Q: The target is the UPF0102 protein CMO40_08860, or possibly one domain of it: MNDPARKKMVFRTLQLRFSPSLNRPCRTAGKNHLAIGALGEKIARVHLRAAGRRILSCNFRAPRGGEVDIVARDGKTLTFVEVKTRTSREFGRPLDAVNNRKKQLMQRGAQEWLRLLGTRDLPWRFDVAEVILLEGEKPSIHIVEDVVC

The starting design is this 85-residue minibinder: MSDEEDAEFLAKQRSVVRKYFAAESDAEALAVAEDAARDMQENPEEYVRYYERAREDGDRAIEAQLVLLAFNIIQDVVDEYEEAQ

Predicted starting complex, target first:
């Protein structure tokens, strides 16, 4: 029996099953840097969308390794965005050591994401979204475009 | 359900993502998402069955991400309608 109310219920069930990351517990009070990282990623998504990018994917993790925090279209270019969230203005570690491992994960993630589309002939680049969350201040965000990976 | 039917389903989902990427206006992108949402509403068991199989099959984990991307596109449309109410 074809029931419109049943079709709506199945559709909402699919939303819950297919998008578990959309219902993540980032609003749970008392969760420390996990909640801060999720907040930084949300701030970055809102900022990129307000800047005219179309968000295509969040939190992509390929089974064979590789990860991308945000994938978004900027004009005709596909952008793979790493989100760095800081709770202080101090830079405590050399970026080069951490960045090399993270760069490999981002490159692998971008390659796997492009494999999903079935092509690698799109213009694309890597960007970094630096989010600074200081207690008592408005969040600040800076996008560094076209980062070499 | 055959391997050819799975490949056809994945090609359909890939087309949704490609069209959403290529859309030149927000109205065009919305139309892509609305067409995908209509297909899901008309064929809901196909989406559930594929997701359950793909989640359990490690070699198909990439394909499950493609379906999730298409579903996230549809979710953006639903969220916009709910906010506009």
């Amino acid at each position: 029996m074809n029931d419109p109310a049943r079709k709506k219920m199945v559709f909402r069930t699919l939303q819950l099953r297919f998008s578990p990351s959309l219902n993540r517990p980032c609003r749970t009070a008392g969760k420390n840097h996990l909640a801060i990282g999720a907040l930084g990623e949300k701030i970055a998504r809102v900022h990129l969308r307000a800047a005219g990018r179309r968000i295509l994917s969040c939190n992509f993790r390929a089974p064979r390794g590789g990860e991308v925090d945000i994938v978004a279209r900027d004009g005709k270019t596909l952008t793979f965005v790493e989100v760095k969230t800081r709770t202080s203005r101090e830079f405590g570690r050399p970026l080069d050591a951490v960045n090399n491992r993270k760069k490999q994960l981002m490159q692998r993630g971008a390659q796997e994401w492009l494999r999903l589309l079935g092509t690698r002939d799109l213009p694309w680049r890597f960007d970094v979204a630096e989010v600074i969350l200081l207690e008592g201040e408005k969040p600040s965000i800076h996008i560094v475009e076209d980062v070499v990976c | 359900m055959s391997d050819e039917e799975d490949a056809e389903f994945l090609a359909k989902q890939r087309s949704v993502v490609r069209k959403y990427f290529a859309a030149e206006s927000d109205a065009e992108a919305l139309a892509v998402a609305e067409d995908a949402a209509r297909d899901m509403q008309e064929n809901p068991e196909e989406y559930v069955r594929y997701y359950e199989r793909a989640r359990e099959d490690g070699d198909r984990a990439i394909e499950a991400q493609l379906v999730l991307l298409a579903f996230n596109i549809i979710q953006d449309v639903v969220d916009e309608y709910e906010e506009a109410q």

Where do they meet?

A: The binder's four helices cover a hydrophobic helical face of the target (Phe11, Leu14, Phe18) and a neighbouring surface formed by strand residues Arg54, Leu56, Phe60 and Arg73 and helical Trp113, Leu116 and Leu117. All structures and binding effects here come from computer prediction, not laboratory measurement. Every swap is in the binder and is judged against the reference, the best design so far.

Q: Trial 1 makes Ala23→Lys, Ala29→Glu, Gln41→Met and Leu66→Val. What do the original residues do?

A: Ala23, in a loop, hydrogen-bonds through its backbone to target Arg54 and Arg73. Ala29 rests on target Arg54, Gln41 grazes target Lys7, and Leu66 meets target Leu116. The set is predicted to be harmful. No reliable complex emerges, though the shorter valine may fall short of target Leu116.

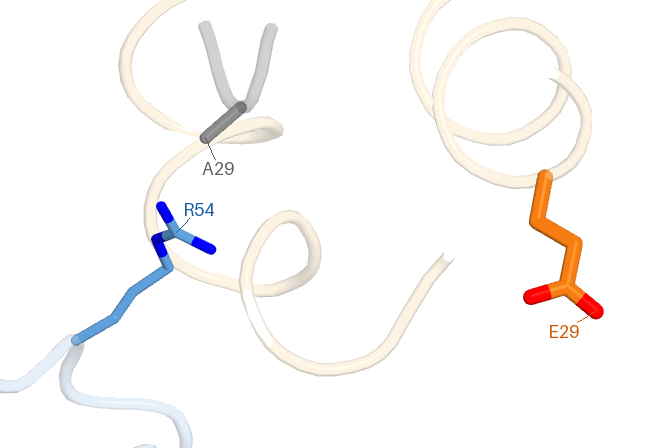
Ala29→Glu is overlaid on the reference pose beside target Arg54, with the old side chain gray, the new orange and target residues blue. Only one of the repeated predictions is pictured each time, with dashes for its possible hydrogen bonds; the text follows the consensus of the predictions, so the two can differ.

Q: Trial 2 tries Glu24→Ser, Glu45→Met, Gln65→Lys and Ile74→Gln. How does it fare?

A: Glu24 brushes target Arg73, Glu45 forms a salt bridge with target Arg6, Gln65 lies against target Phe60, and Ile74 has no stable partner. The variant comes out behind in the prediction, its placement uncertain. Removing acids and adding lysine may suit this arginine-rich site poorly.

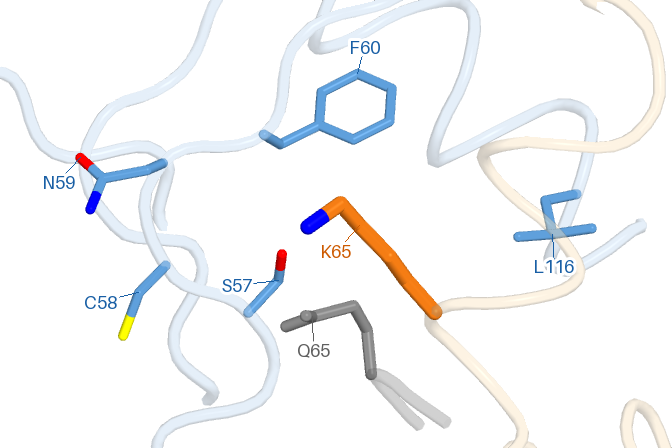
Gln65→Lys is shown with target Ser57, Phe60 and Leu116.

Q: What about trial 3, with Glu45→Met, Phe71→Val and Glu82→Asp?

A: Glu45 pairs with target Arg6, Phe71 on helix 4 covers target Leu14 and Phe18, and Glu82 makes no lasting contact. This is a poorer predicted binder, without a dependable pose. Methionine cannot form the salt bridge, and valine probably covers less hydrophobic surface than the ring.

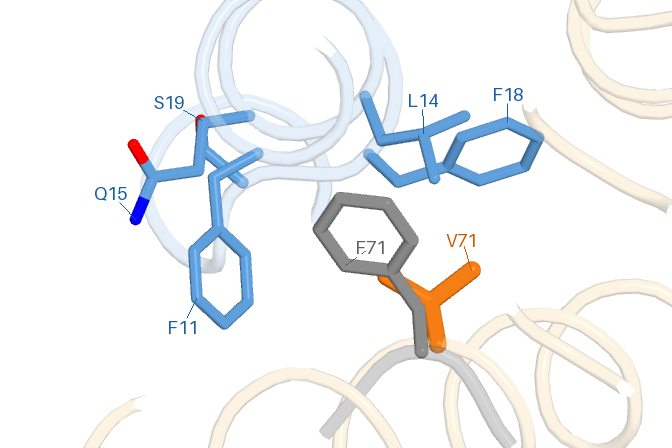
Phe71→Val is shown with target Phe11, Leu14 and Phe18.

Q: And trial 4: Glu24→Ala, Glu45→Asp, Val67→Tyr and Ile74→Thr?

A: Glu24 and Glu45 sit by target Arg73 and Arg6 respectively, while Val67 and Ile74 lack steady partners. The design is predicted to bind more weakly, and its position is unresolved. Aspartate keeps the charge with less reach, but the helix 4 swaps could equally be responsible.

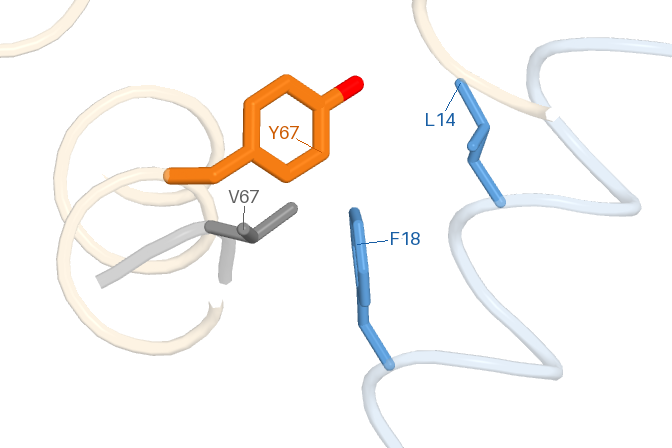
Val67→Tyr is shown near target Leu14 and Phe18.

Q: Trial 5 combines Val17→Ile, Phe21→Tyr and Glu45→Tyr. What happens?

A: Val17 skims target Trp113 and Leu117, and Glu45 bridges to target Arg6. Phe21, on helix 1, nestles among target Leu56, Arg73, Leu78 and Leu122, its backbone bonded to that arginine. The combination is predicted to be harmful. No trustworthy pose results, but a hydroxyl among those leucines could be costly to bury.

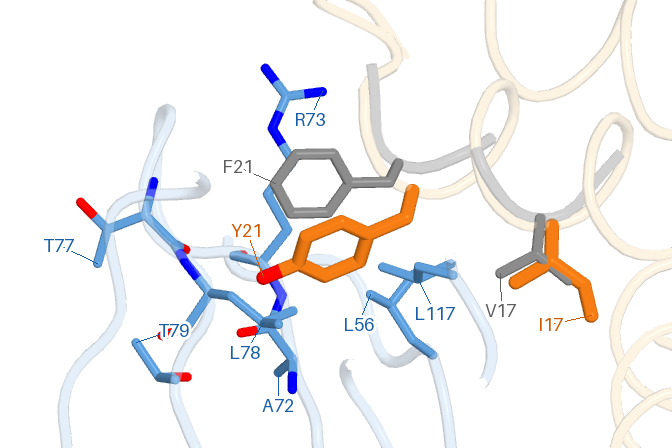
Phe21→Tyr and Val17→Ile are overlaid on the reference pose near target Leu56, Arg73, Leu78 and Leu117.

Q: How does trial 6 do, with Met40→Leu, Tyr47→Trp and Val67→Leu?

A: Met40 on helix 2 touches target Phe11 and Leu14, Tyr47 on helix 3 touches target Leu14 and Phe18, and Val67 has no regular contact. The variant is a poorer predicted binder, with no settled arrangement. The new residues are all hydrophobic, so shape may be the problem.

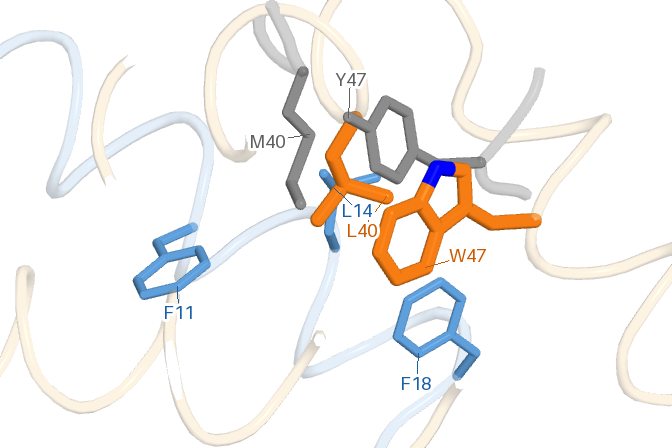
Met40→Leu and Tyr47→Trp are shown with target Phe11, Leu14 and Phe18.

Q: Trial 7 brings Ala23→Gly, Met40→Phe, Glu52→Asp and Glu82→Lys. What follows?

A: Ala23 supplies the backbone bonds to target Arg54 and Arg73, Met40 meets target Phe11 and Leu14, and neither glutamate is steadily engaged. It comes out behind in the prediction, with no reliable docking. Glycine may loosen the loop, and a rigid ring may fit less readily than flexible methionine.

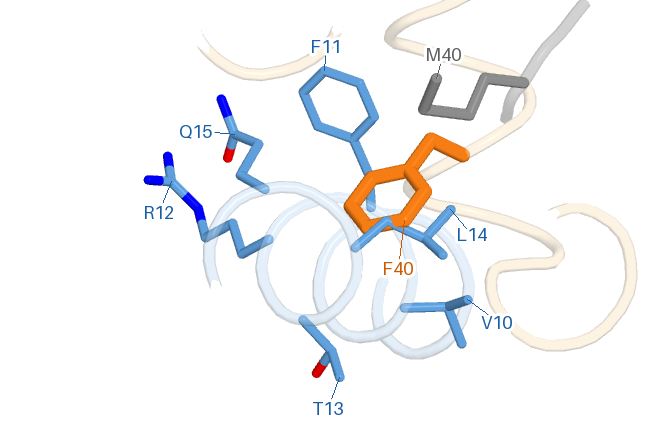
Met40→Phe is overlaid on the reference pose near target Val10, Phe11 and Leu14.

Q: What of trial 8, with Phe21→Tyr, Ala29→Lys, Gly58→Asn and Leu66→Gln?

A: Phe21 occupies the target's Leu56 pocket, Ala29 adjoins target Arg54, Leu66 contacts target Leu116, and Gly58 has no consistent partner. Binding is predicted to be weaker. The pose is doubtful, but polar groups at hydrophobic contacts and lysine beside arginine are plausible costs.

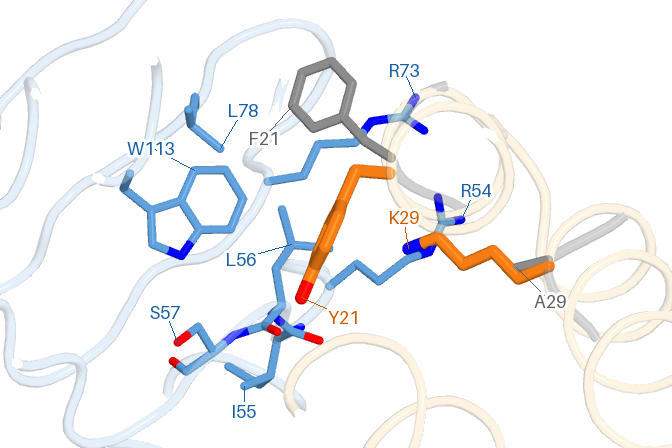
Phe21→Tyr and Ala29→Lys are overlaid on the reference pose near target Arg54, Leu56 and Arg73.

Q: Trial 9 makes Phe21→Ile, Val48→Met and Val78→Phe. How does that compare?

A: Phe21 fills that same pocket, Val48 touches target Leu14, and Val78 touches target Phe11. The design is predicted to bind more tightly and becomes the reference, carrying all three swaps forward.

Ile21 keeps the backbone bond and most pocket contacts, trading target Leu122 for Leu117. Met48 meets target Phe18, and Phe78 spans target Lys7 and Phe11. Elsewhere, binder Gln65, Gln75 and Glu82 gain target Leu116, Phe11 and Lys8 respectively. Better hydrophobic fit is a likely reason, though no swap is isolated.

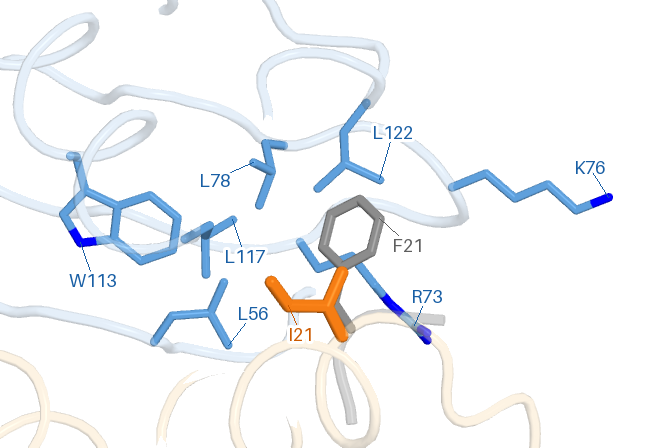
Phe21→Ile is shown with target Leu56, Arg73, Leu78, Leu117 and Leu122.

Q: And trial 10, with Ile21→Val, Ala29→Arg and Phe71→Pro?

A: Ile21 sits in the pocket, Ala29 now only grazes target Arg54, and Phe71 leans on target Gln15. This is a much poorer predicted binder, with no credible placement. Proline probably disrupts helix 4, valine may underfill the pocket, and the new arginine could repel target Arg54.

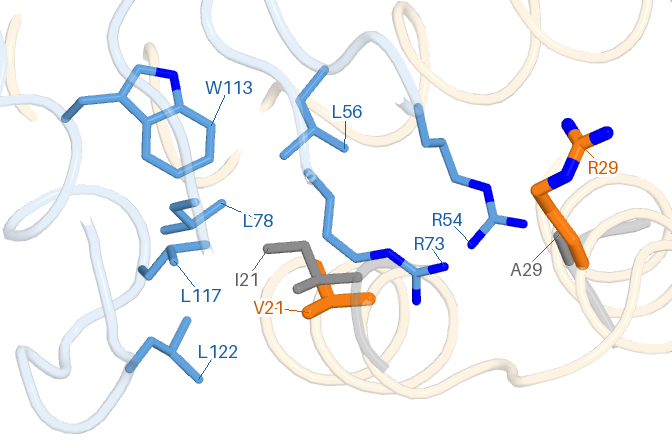
Ile21→Val and Ala29→Arg are overlaid on the reference pose near target Arg54, Leu56 and Arg73.

Q: Trial 11 has Gln41→Glu, Met48→Val, Arg55→Leu and Leu69→Ile. What is the result?

A: Gln41 touches target Val10, Met48 target Phe18, and Leu69 target Leu56, Ser57 and Trp113. Arg55 has no steady partner. The variant comes out ahead in the prediction and is the new reference, with the original Val48 restored.

Glu41 stays on target Val10, Val48 meets target Arg17 and Phe18, Ile69 gives up target Leu56, and Leu55 remains unengaged. Binder Tyr51 moves from target Leu22 to Phe18. The contacts offer no clear explanation, although a more negative binder may suit this basic surface.

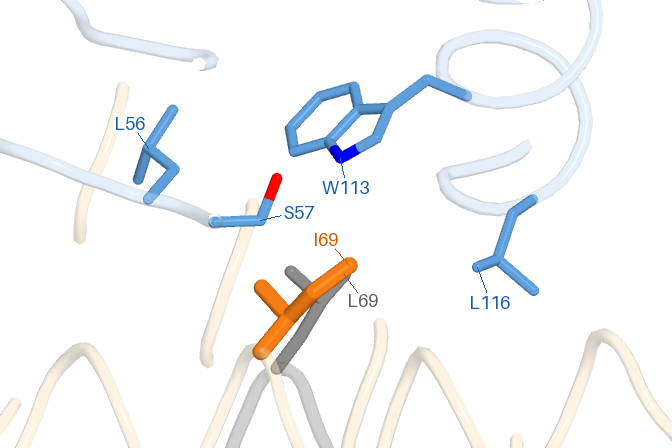
Leu69→Ile is shown with target Leu56, Ser57 and Trp113.

Q: What does trial 12 show, with Ala37→Leu, Met40→Leu, Asp59→Glu and Ile69→Met?

A: Met40 covers target Phe11 and Leu14, and Ile69 meets target Ser57 and Trp113. Ala37 and Asp59 make no stable contacts. Together the swaps are predicted to be harmful.

Leu37 reaches target Phe11 and Met69 adds target Phe60 and Leu117, but Leu40 retains only a glancing touch on target Phe11. The binder shifts, and its Arg14 and Arg18 lose target Leu117. Those losses may outweigh the gains.

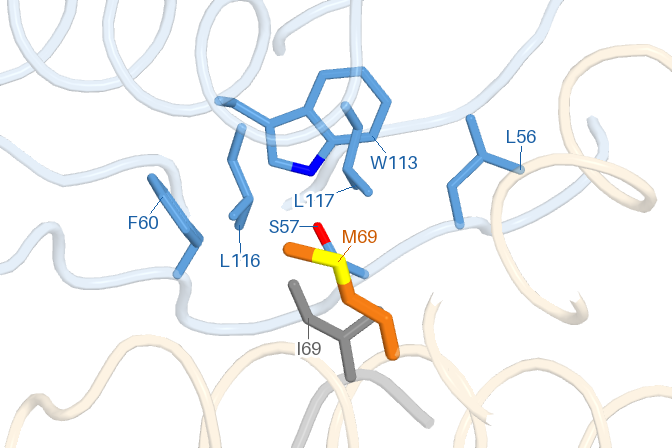
Ile69→Met is shown with target Ser57, Phe60, Trp113 and Leu117.

Q: Trial 13 tries Tyr47→Trp, Leu68→Glu, Gln75→Tyr and Phe78→Glu. How does it go?

A: Tyr47 lies on target Phe18, and Leu68 on target Ser21 and Leu22. Gln75 brushes target Phe11 and Gln15, and Phe78 brushes target Lys7. The design is predicted to bind more weakly.

Trp47 and Glu68 find no steady partners, Tyr75 skims target Gln15 and Ser19, and Glu78 lies against target Phe11. The pose moves, breaking binder Arg18's hydrogen bond to target Leu117. Charges probably substitute poorly for hydrophobic side chains on this face.

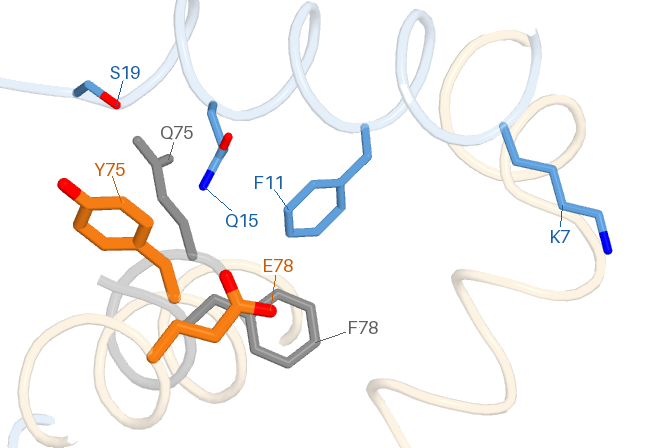
Gln75→Tyr and Phe78→Glu are shown with target Lys7, Phe11, Gln15 and Ser19.

Q: What about Glu34→Gln, Ile69→Leu and Asp76→Glu in trial 14?

A: Glu34 grazes target Lys7, Ile69 touches target Ser57 and Trp113, and Asp76 forms a salt bridge with target Arg49. The variant falls far behind in the prediction.

Gln34 brushes target Asn2 and Pro4, Leu69 regains target Leu56, and Glu76 keeps the bridge while adding target Ile55. Elsewhere, binder Arg18 and Glu45 lose their bonds to target Gly118 and Arg17 respectively, and Phe71 leaves target Gln15. These losses may contribute, but hardly explain so large a drop.

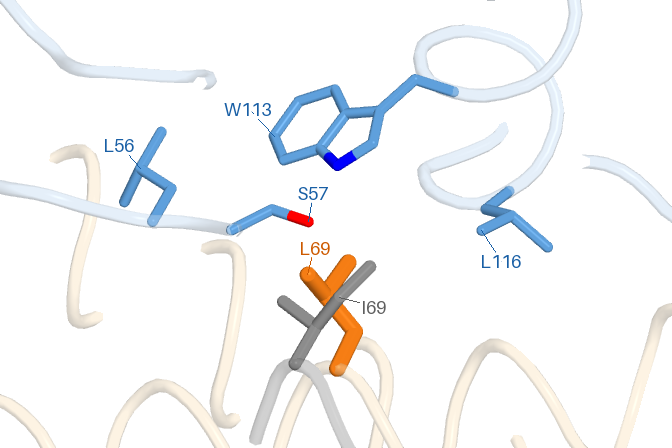
Ile69→Leu is shown with target Leu56, Ser57 and Trp113.

Q: Trial 15 makes Ala23→Leu, Met40→Gln and Ile74→Pro. What happens there?

A: Ala23 bonds to target Arg54 and Arg73, Met40 contacts target Phe11 and Leu14, and Ile74 now rests on target Phe11. The set is predicted to be very harmful, leaving the pose undetermined. Proline likely distorts helix 4, and polar glutamine is a poor match for the hydrophobic patch.

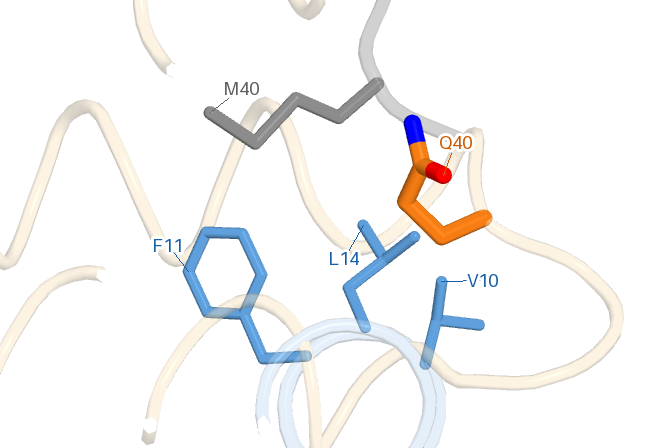
Met40→Gln is overlaid on the reference pose beside target Val10, Phe11 and Leu14.

Q: And trial 16, with Ile21→Val, Ser25→Lys, Ala61→Ser and Phe71→Leu?

A: Ile21 contacts target Leu56, Arg73 and Leu117, Ser25's backbone bonds to target Arg54, and Ala61 skims target Pro63. Phe71 spreads across target Phe11, Leu14, Gln15 and Leu22. Binding is predicted to be much weaker, with no convincing complex. Shrinking both hydrophobic anchors may leave gaps.

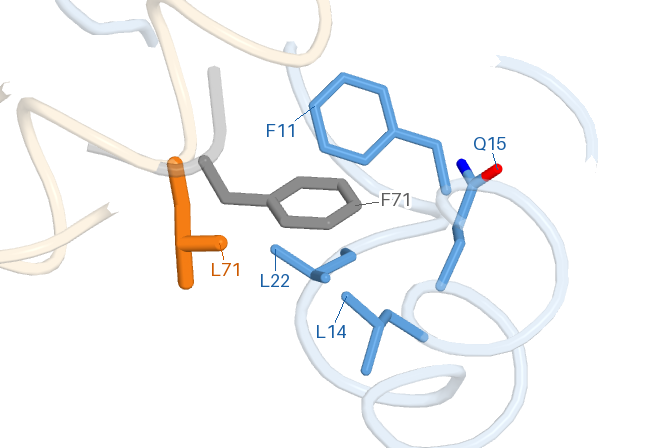
Phe71→Leu is shown with target Phe11, Leu14, Gln15 and Leu22.

Q: How does trial 17 fare, with Ala22→Val, Ala23→Ser, Tyr47→Arg and Ile73→Val?

A: Ala22 grazes target Arg73, beside Ala23's backbone bonds. Tyr47 touches target Phe18, and Ile73 target Leu56. This is a far poorer predicted binder, and its placement is unclear. Every Ala23 replacement accompanies a loss, perhaps because the loop's shape matters, though other swaps always come along.

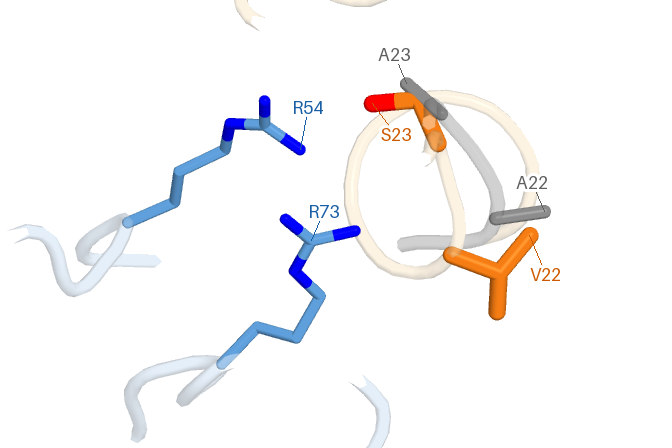
Ala23→Ser and Ala22→Val are overlaid on the reference pose near target Arg54 and Arg73.

Q: Trial 18 combines Arg14→Gln, Arg18→Met, Asp26→Tyr and Ile69→Met. What is the outcome?

A: Arg14 and Arg18 lie against target Leu117 and hydrogen-bond to the target backbone from Arg115 to Gly118. Asp26 pairs with target Arg54, and Ile69 meets target Ser57 and Trp113. The design is predicted to bind more tightly and becomes the reference.

Gln14 keeps the bond to target Leu116, Met18 lies on target Leu117 and Thr119, and Tyr26 merely grazes target Arg54. Met69 contacts target Phe60, Trp113 and Leu117, while binder Asp79 gains a salt bridge to target Arg49. Hydrophobic coverage and less positive charge may offset the lost bonds. Ile69→Met also appears in trial 12, so its effect may depend on the accompanying swaps.

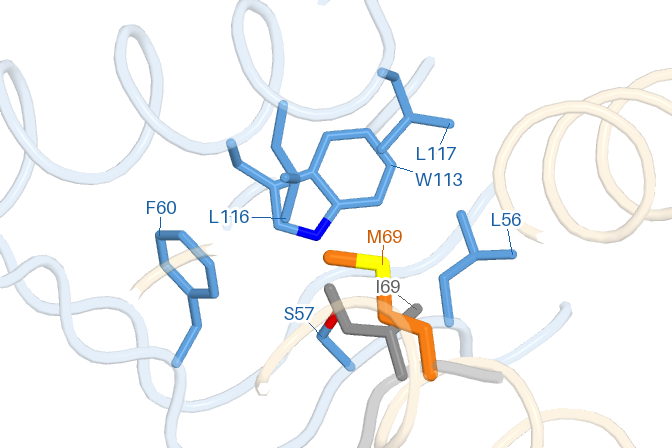
Ile69→Met is shown with target Phe60, Trp113, Leu116 and Leu117.

Q: Which design is best overall?

A: Trial 18's, a far better predicted binder than the start. It carries Arg14→Gln, Arg18→Met, Phe21→Ile, Asp26→Tyr, Gln41→Glu, Arg55→Leu, Leu69→Met and Val78→Phe: MSDEEDAEFLAKQQSVVMKYIAAESYAEALAVAEDAARDMEENPEEYVRYYERALEDGDRAIEAQLVLMAFNIIQDVFDEYEEAQ

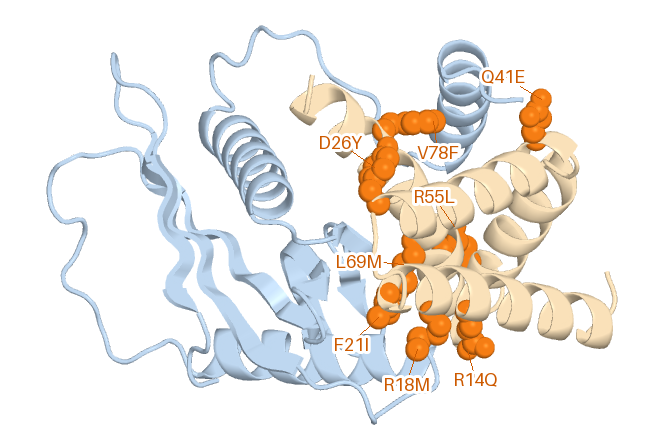
The final complex shows the target pale blue, the binder pale orange and side chains changed from the start as orange spheres.

Q: What does this target want from a binder?

A: The predictions favor hydrophobic coverage of both surfaces. On one, binder Ile21 fills the target's Leu56 pocket, Met18 and Met69 meet target Leu117, and Ile62 and Leu66 cover target Leu116. On the other, binder Met40, Tyr51, Phe71 and Ile74 cover target Phe11, Leu14 and Phe18. Binder Ile21 and Ala23 add backbone hydrogen bonds.

They also favor acids around the rim: binder Glu41 pairs with target Arg6, Glu82 with target Lys8, and Asp76, Asp79 and Glu83 with target Arg49.

They disfavor proline in helix 4, positive charge near target Arg54, polar residues at hydrophobic contacts, tyrosine or valine at binder position 21, and replacing binder Ala23, Met40, Tyr47 or Phe71. Because the swaps always come in groups, each preference remains an inference.